# Side-chain choices in a minibinder for a lipocalin-like protein

The starting design is an 87-residue helical minibinder that rests its second and third helices against a lipocalin-like domain-containing protein from Prevotellaceae.

Starting design: PEEELRRLVEEMDFSEEQKAKLFELVLKRSEKVIEIAKEQNLPEEESVELFNNGLRVKIKQKLPELTPEEFEKAVEKFVEFFKRQIQ

Target: MKRWFLSILLTLACTCTWAQNTNEPFKGHLYNKEYKVYLHINFYQNNILIPGQELFGQVAGYFGADLDSRKWIFTNVTLKDNHTAALLVTNDYGSEDLEATLTAQPDGTFVFEQGKGSTIKFAIQRKWQKMPRRLVFVKQ

Folding the sequences together gives this model.
């Protein structure tokens, strides 16, 4: 009898999480393995808190790196359709800005494209590394 | 300090809607940073930096239409206001 409760609860939790992720492509954690960078986003609720910097309050998301603690913050988002979001981005010091887009592709990947403004960069091994104009992310 | 902030914001060359947003976000941030500074016994310099960094992000989020010049002038005035609150 207890085995059935555990099975039902696990199935229900997985189904709910999967359905939300499927119906809301711009919610979750997205990763680029080549550059070891990630997006953490919720463009529907705009309720993301940046770990260790909760005083920024809730934002639409952020672009981070595994090897640098800097964050590039998504301050405003416009959902152009179910597959495309337009972003306003600033660094975590508020001194550099850019426009960008995030596009959910049919194959389940996400394309992040930097537009007008600064270039996203991180301090990796004591050197500034600029991110490519176009990066492909996969949901994790 | 709320009255001082209100007078400061009223002097700025912004719309009434922009002034209302600035007043609210600066007041709330000032109060919160002061609370944290007391709880963590932060030096004045660190408190000012904490106020400034979050202020910049929040203004860009709430008032993305500001020009860079308008933004930097406003931040400068609000940082000076905050410095007066913690002295």
């Amino acid at each position: 009898m207890k085995r059935w409760f555990l099975s039902i609860l696990l199935t229900l939790a997985c189904t709910c999480t999967w359905a939300q992720n499927t119906n809301e492509p711009f919610k979750g954690h997205l990763y680029n393995k080549e550059y070891k960078v990630y997006l953490h986003i919720n463009f529907y609720q705009n309720n993301i808190l940046i770990p260790g910097q909760e005083l920024f309050g809730q934002v639409a998301g952020y672009f981070g790196a595994d090897l640098d603690s800097r964050k590039w913050i998504f301050t405003n988002v416009t959902l152009k359709d179910n597959h495309t979001a337009a972003l306003l981005v600033t660094n975590d010091y508020g001194s550099e800005d850019l426009e960008a887009t995030l596009t959910a592709q049919p194959d389940g990947t996400f394309v992040f494209e930097q537009g007008k403004g600064s270039t996203i960069k991180f301090a990796i091994q004591r050197k500034w590394q600029k991110m490519p104009r176009r990066l492909v992310f996969v949901k994790q | 300090p709320e009255e001082e902030l209100r007078r400061l914001v009223e002097e700025m060359d912004f719309s009434e809607e922009q002034k209302a947003k600035l007043f609210e976000l600066v007041l709330k941030r000032s109060e919160k940073v002061i609370e944290i500074a007391k709880e963590q016994n932060l030096p004045e310099e660190e408190s000012v930096e904490l106020f400034n960094n979050g202020l910049r992000v929040k203004i860009k989020q709430k008032l993305p239409e500001l020009t860079p010049e308008e933004f930097e002038k406003a931040v400068e005035k609000f940082v000076e206001f905050f410095k007066r609150q913690i002295q």

Binder helix 2 meets the target's helical Leu55. Helix 3 runs past target Leu55 and Phe56, across strand residues Ile73, Thr75 and Thr90, and alongside the Tyr93 loop. All structures and binding effects here are computed predictions, with no experimental measurements behind them.

Each variant is built on the best design so far, called the reference. Its edits carry forward only if it becomes the new reference.

## Variant 1

Suppose R56T were present. Would predicted binding be poorer?

Result: Yes, poorer. Binder Arg56, on helix 3, only grazes target Tyr93 and Gly94, yet with threonine the binder cannot be reliably placed. Threonine's shorter reach or weaker helix preference may be responsible.

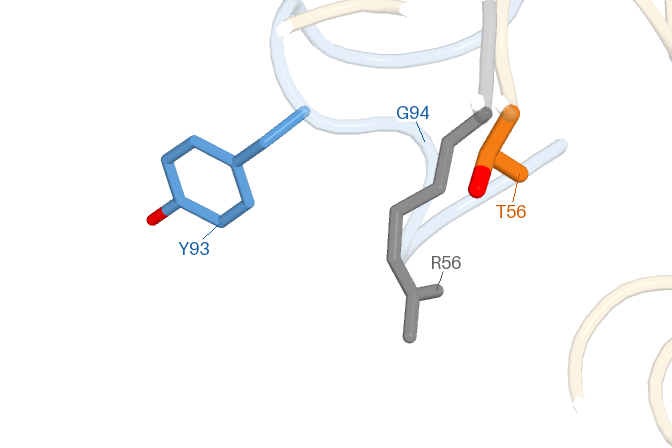
R56T beside target Tyr93 and Gly94, with the old side chain gray, the new one orange and target residues blue. Dashes in these pictures mark polar contacts in a single prediction; the discussion ignores those that don't recur across predictions.

## Variant 2

Where does L55A stand against the reference in predicted binding?

Result: Far ahead, and it becomes the reference. Neither leucine nor alanine at this helix 3 position steadily touches the target, so the benefit is probably indirect, perhaps letting the helices settle differently. Binder Val33, Val57 and Lys58 gain packing against target Leu55, Thr90 and Phe56 respectively, while binder Ile36 leaves target Leu55.

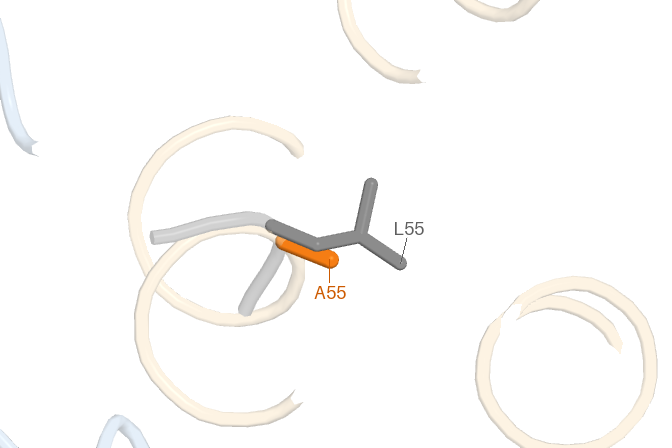
L55A, with no target residue near enough to draw.

## Variant 3

Is complex formation predicted to be favored or disfavored by G54Y+K58R?

Result: Disfavored. On helix 3, Tyr54 packs against target Leu55 and Phe56, which glycine only brushed. Binder Arg58, however, loses lysine's packing and backbone hydrogen bond with target Phe56, and binder Val33 and Leu50 leave target Leu55. These losses may outweigh the added packing.

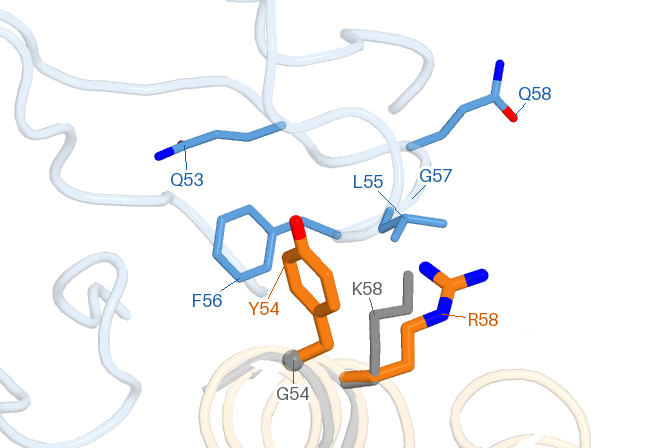
G54Y+K58R near target Leu55, Phe56 and Gln58.

## Variant 4

Is R29I+K32R+R56G+P64W expected to bind more tightly or more loosely than the reference?

Result: Far more loosely, with no dependable binding arrangement. In the reference, binder Arg29 and Lys32 touch target Leu55, binder Arg56 meets target Gly94, and the binder's loop residue Pro64 rests on target Asn76. No single edit can be blamed.

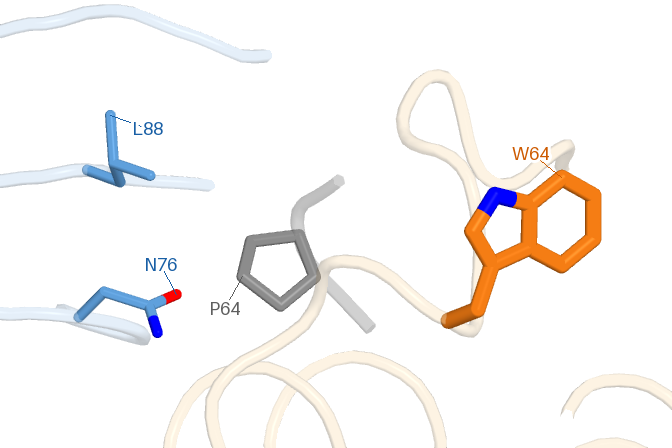
P64W overlaid on the reference pose, near target Asn76 and Leu88.

## Variant 5

Is R29D+Q61H bad news for binding?

Result: Yes, predicted binding suffers greatly. Binder Asp29 still touches target Leu55 but loses arginine's hydrogen bond to its backbone. Binder His61 bonds to the backbone of target Thr75 instead of Gln58, and binder Lys58 loses its bond to target Phe56. Disrupting this network plausibly explains the drop.

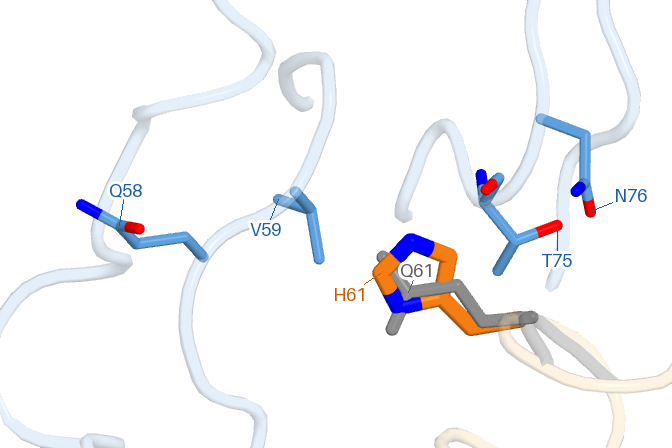
Q61H among target Gln58, Val59, Thr75 and Asn76.

## Variant 6

Suppose N53Y+K58R were present. Would the modelled binding be poorer?

Result: Yes, much poorer, and the binder's placement becomes uncertain. The edits replace binder Asn53, beside target Tyr93, and binder Lys58, bonded to target Phe56. Both replacements are bulkier and may fit badly, but their effects cannot be separated.

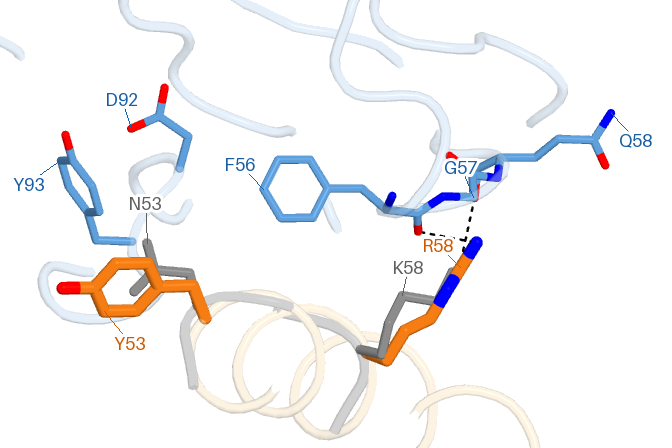
N53Y+K58R near target Phe56, Gln58 and Tyr93.

## Variant 7

Where does N53I+V57Y stand in predicted binding?

Result: Far behind the reference, without a credible docked position. Binder Val57 nestles among target Phe56, Ile73 and Thr90, where tyrosine may be too large. Binder Ile53 also removes a polar group beside target Tyr93, which could contribute.

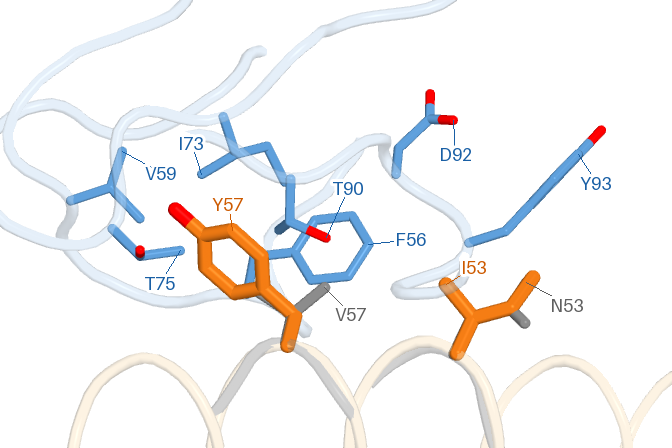
N53I+V57Y overlaid on the reference pose, near target Phe56, Ile73, Thr90 and Tyr93.

## Variant 8

Does K32R+L50Y+K58R+Q61E favor or disfavor the computed complex?

Result: It strongly disfavors it, leaving the geometry unresolved. Binder Lys32 and Leu50 normally flank target Leu55, while binder Lys58 and Gln61 hydrogen-bond to the target backbone. Glutamate lacks glutamine's side-chain hydrogen-bond donor, one possible cause among several.

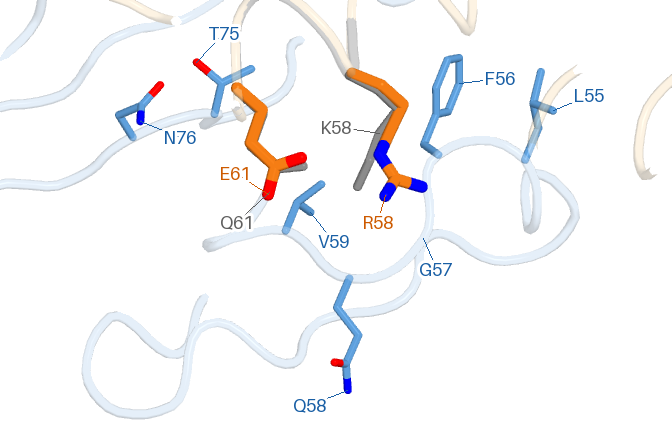
K58R+Q61E overlaid on the reference pose, near target Phe56, Gln58 and Thr75.

## Variant 9

Does R56T+Q61I spell trouble for binding?

Result: Yes, predicted binding falls sharply, and no trustworthy arrangement emerges. Binder Arg56 rests on target Gly94 in the reference, and isoleucine cannot reproduce binder Gln61's side-chain bond to target Gln58. Two beta-branched residues may also strain helix 3.

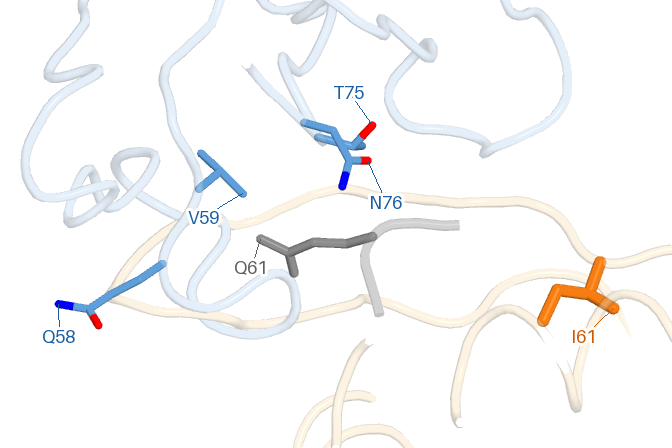
Q61I overlaid on the reference pose, near target Gln58, Thr75 and Asn76.

## Variant 10

Is L25I+R29G+I36Y+N53H predicted to bind more tightly or more loosely?

Result: More tightly, and all four edits enter the reference. On helix 2, Tyr36 reaches target Leu55, which isoleucine no longer held. Binder Gly29 gives up arginine's bond to that leucine's backbone, but binder Lys32 supplies one. Binder His53 keeps the contact with target Tyr93, and binder Ile25 has no steady contact. Tyrosine's broad ring may help cover the hydrophobic leucine, though its contribution is not isolated.

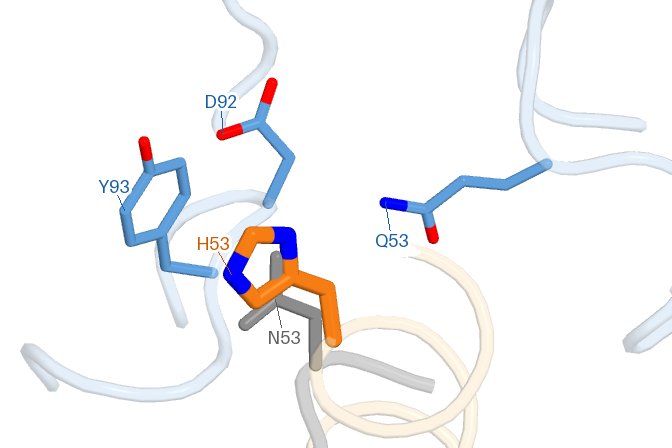
N53H near target Gln53, Asp92 and Tyr93.

## Variant 11

Suppose A55W were present. Would this be a poorer binder?

Result: Yes, it is predicted to be far poorer. Binder Ala55 skims target Phe56, whereas tryptophan makes no stable target contact. Binder Arg56 and Lys58 lose packing, and Lys32 loses its hydrogen bond. With alanine ahead of both leucine and tryptophan, bulk here seems to disturb the surrounding interface.

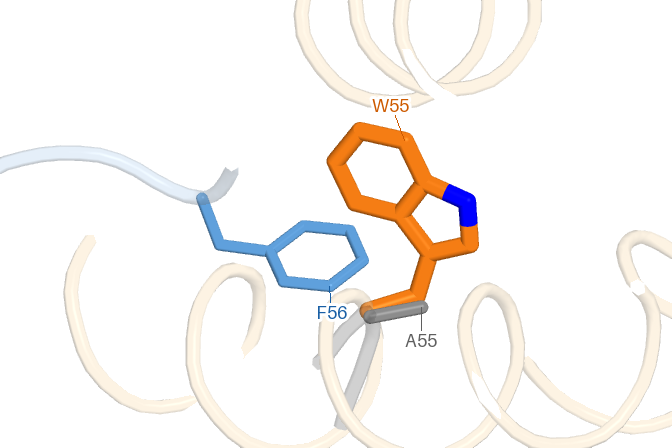
A55W beside target Phe56.

## Variant 12

Where does V57N stand relative to the reference?

Result: Far behind in predicted binding, with no reliable placement. Binder Val57 now sits against target Ile73, Thr90 and Asp92. Asparagine is similar in size but polar, so burying it beside isoleucine probably sacrifices hydrogen bonds to water without replacing them.

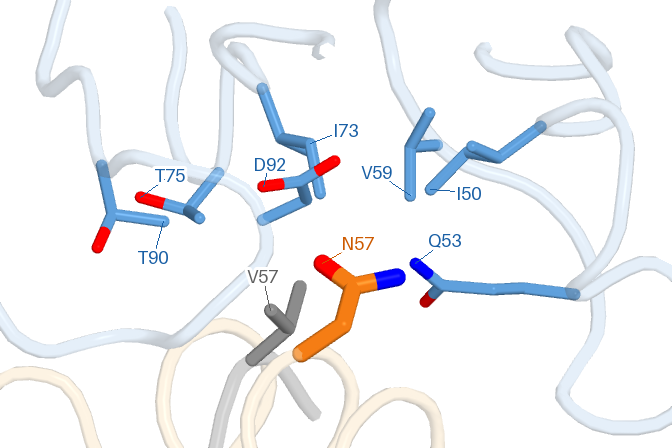
V57N among target Ile73, Thr90 and Asp92.

## Variant 13

Is complex formation favored or disfavored by D13N+G54L?

Result: Favored in the prediction, and both edits join the reference. Binder Leu54 packs against target Leu55 and Phe56, and binder Val57 regains Phe56, although binder Lys32 and Lys58 each lose a hydrogen bond. Leucine adds hydrophobic surface and suits a helix better than glycine. It is the likelier contributor, since the binder's loop residue 13 makes no steady contact, but neither edit is tested alone.

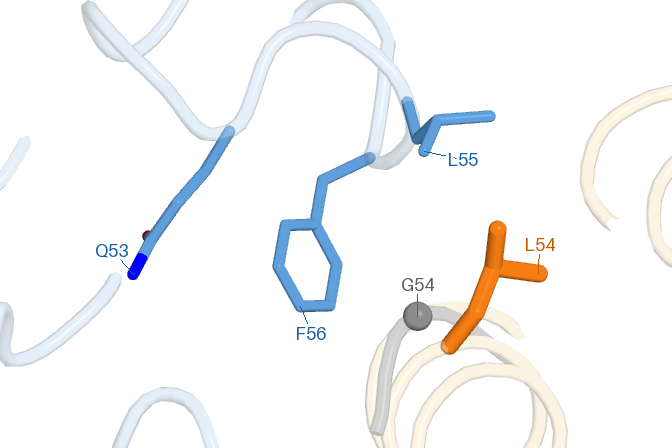
G54L near target Gln53, Leu55 and Phe56.

## Variant 14

Is V33F+H53K+K58H+Q61S expected to bind more tightly or more loosely?

Result: Much more loosely, and how it would dock is unclear. Binder Val33 has no steady contact to lose, but binder His53 touches target Tyr93. At binder positions 58 and 61, histidine and serine may be too short to reach the backbone of target Phe56 and Gln58.

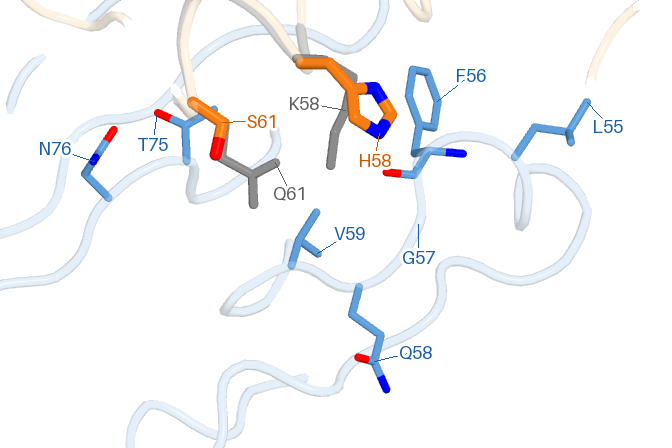
K58H+Q61S near target Phe56, Gln58 and Thr75.

## Variant 15

Is R6K+N52D+H53Q+L54Q bad news for binding?

Result: Yes, computed binding suffers badly. Binder Gln54 keeps target Phe56 but loses target Leu55, while binder Gln53 still meets target Tyr93. Binder positions 6 and 52 make no lasting contact. A polar amide on the hydrophobic patch is a plausible, unproven cause.

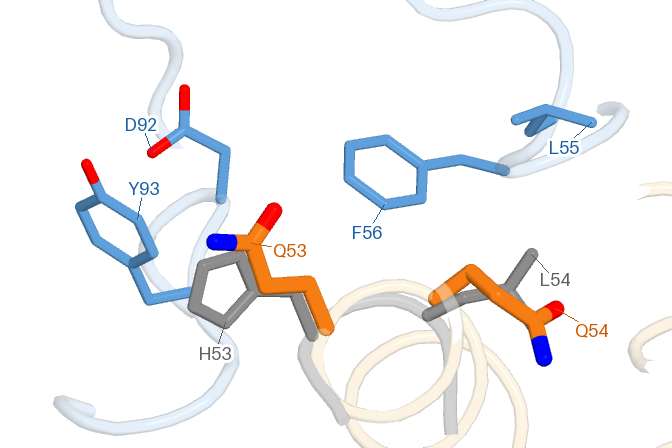
H53Q+L54Q near target Leu55, Phe56, Asp92 and Tyr93.

## Variant 16

Suppose L54F+K60R were present. Would predicted binding be poorer?

Result: Yes, poorer. Binder Phe54 still covers target Leu55 and Phe56. Binder Arg60 keeps lysine's salt bridge to target Asp97 and bond to the Gly94 backbone, and adds packing on target Thr90. Binder Tyr36 loses target Leu55, possibly crowded out by phenylalanine.

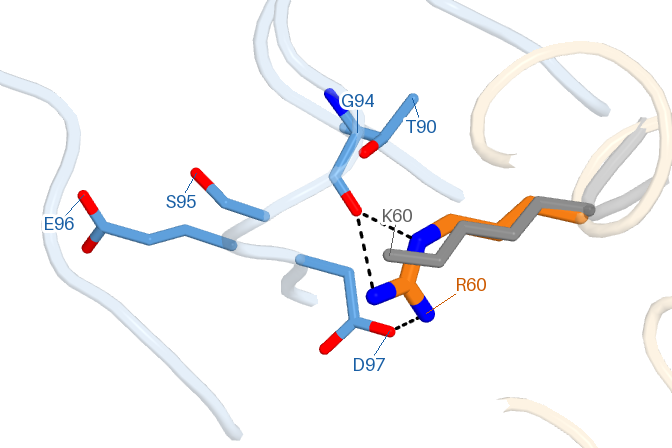
K60R near target Thr90, Gly94 and Asp97.

## Variant 17

Where does Q61R stand in predicted binding?

Result: Far behind the reference. Binder Arg61 retains glutamine's contacts with target Gln58, Thr75 and Asn76, so these do not explain the loss. The binder shifts on the target, perhaps to accommodate the longer, charged side chain.

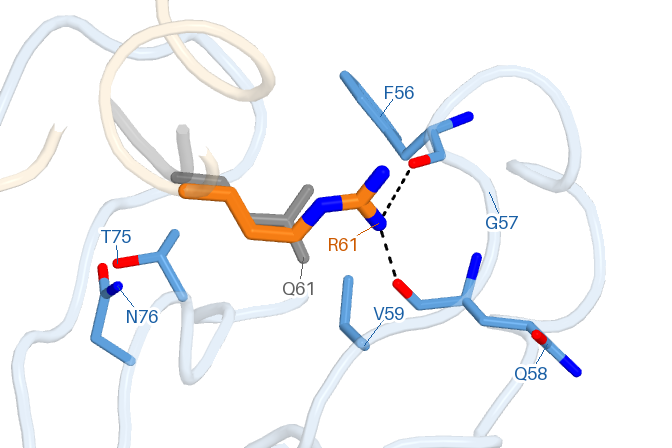
Q61R near target Gln58, Thr75 and Asn76.

## The best design and what the target wants

Variant 13 is the best overall, with predicted binding far better than the start and a confidently modelled interface. It carries D13N+L25I+R29G+I36Y+N53H+G54L+L55A.

Final design: PEEELRRLVEEMNFSEEQKAKLFEIVLKGSEKVIEYAKEQNLPEEESVELFNHLARVKIKQKLPELTPEEFEKAVEKFVEFFKRQIQ

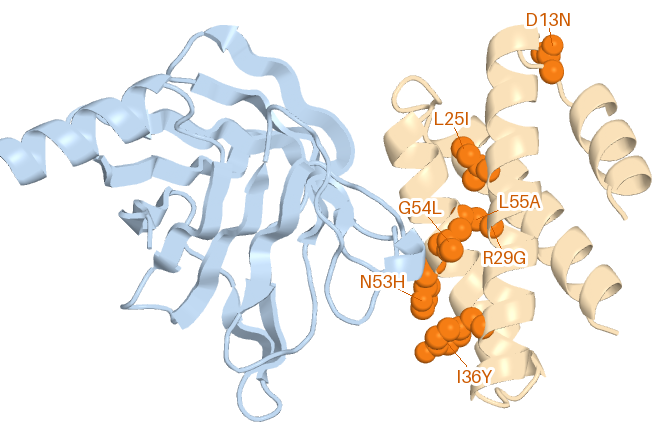
The final complex, with the target pale blue, the binder pale orange and side chains that differ from the start as orange spheres.

The predictions favor a hydrophobic center on binder helix 3: leucine at 54 over target Leu55 and Phe56, and compact, nonpolar valine at 57 against target Phe56 and Ile73. Binder Lys32, Tyr36 and Leu50 further surround target Leu55. Binder position 55 does best small, despite making no steady contact.

Around this center, they favor keeping binder Lys58 and Gln61 for hydrogen bonds to the target backbone, and binder Lys60 for its positive charge opposite target Asp97. Binder His53, Arg56 and Pro64 rest on target Tyr93, Gly94 and Asn76 respectively.

Single edits argue against bulk at binder position 55, threonine at 56, polar asparagine at 57 and arginine at 61. Aromatic or polar residues at 54 and replacements for Lys58 also look unfavorable in the predictions, though that evidence comes only from combined edits.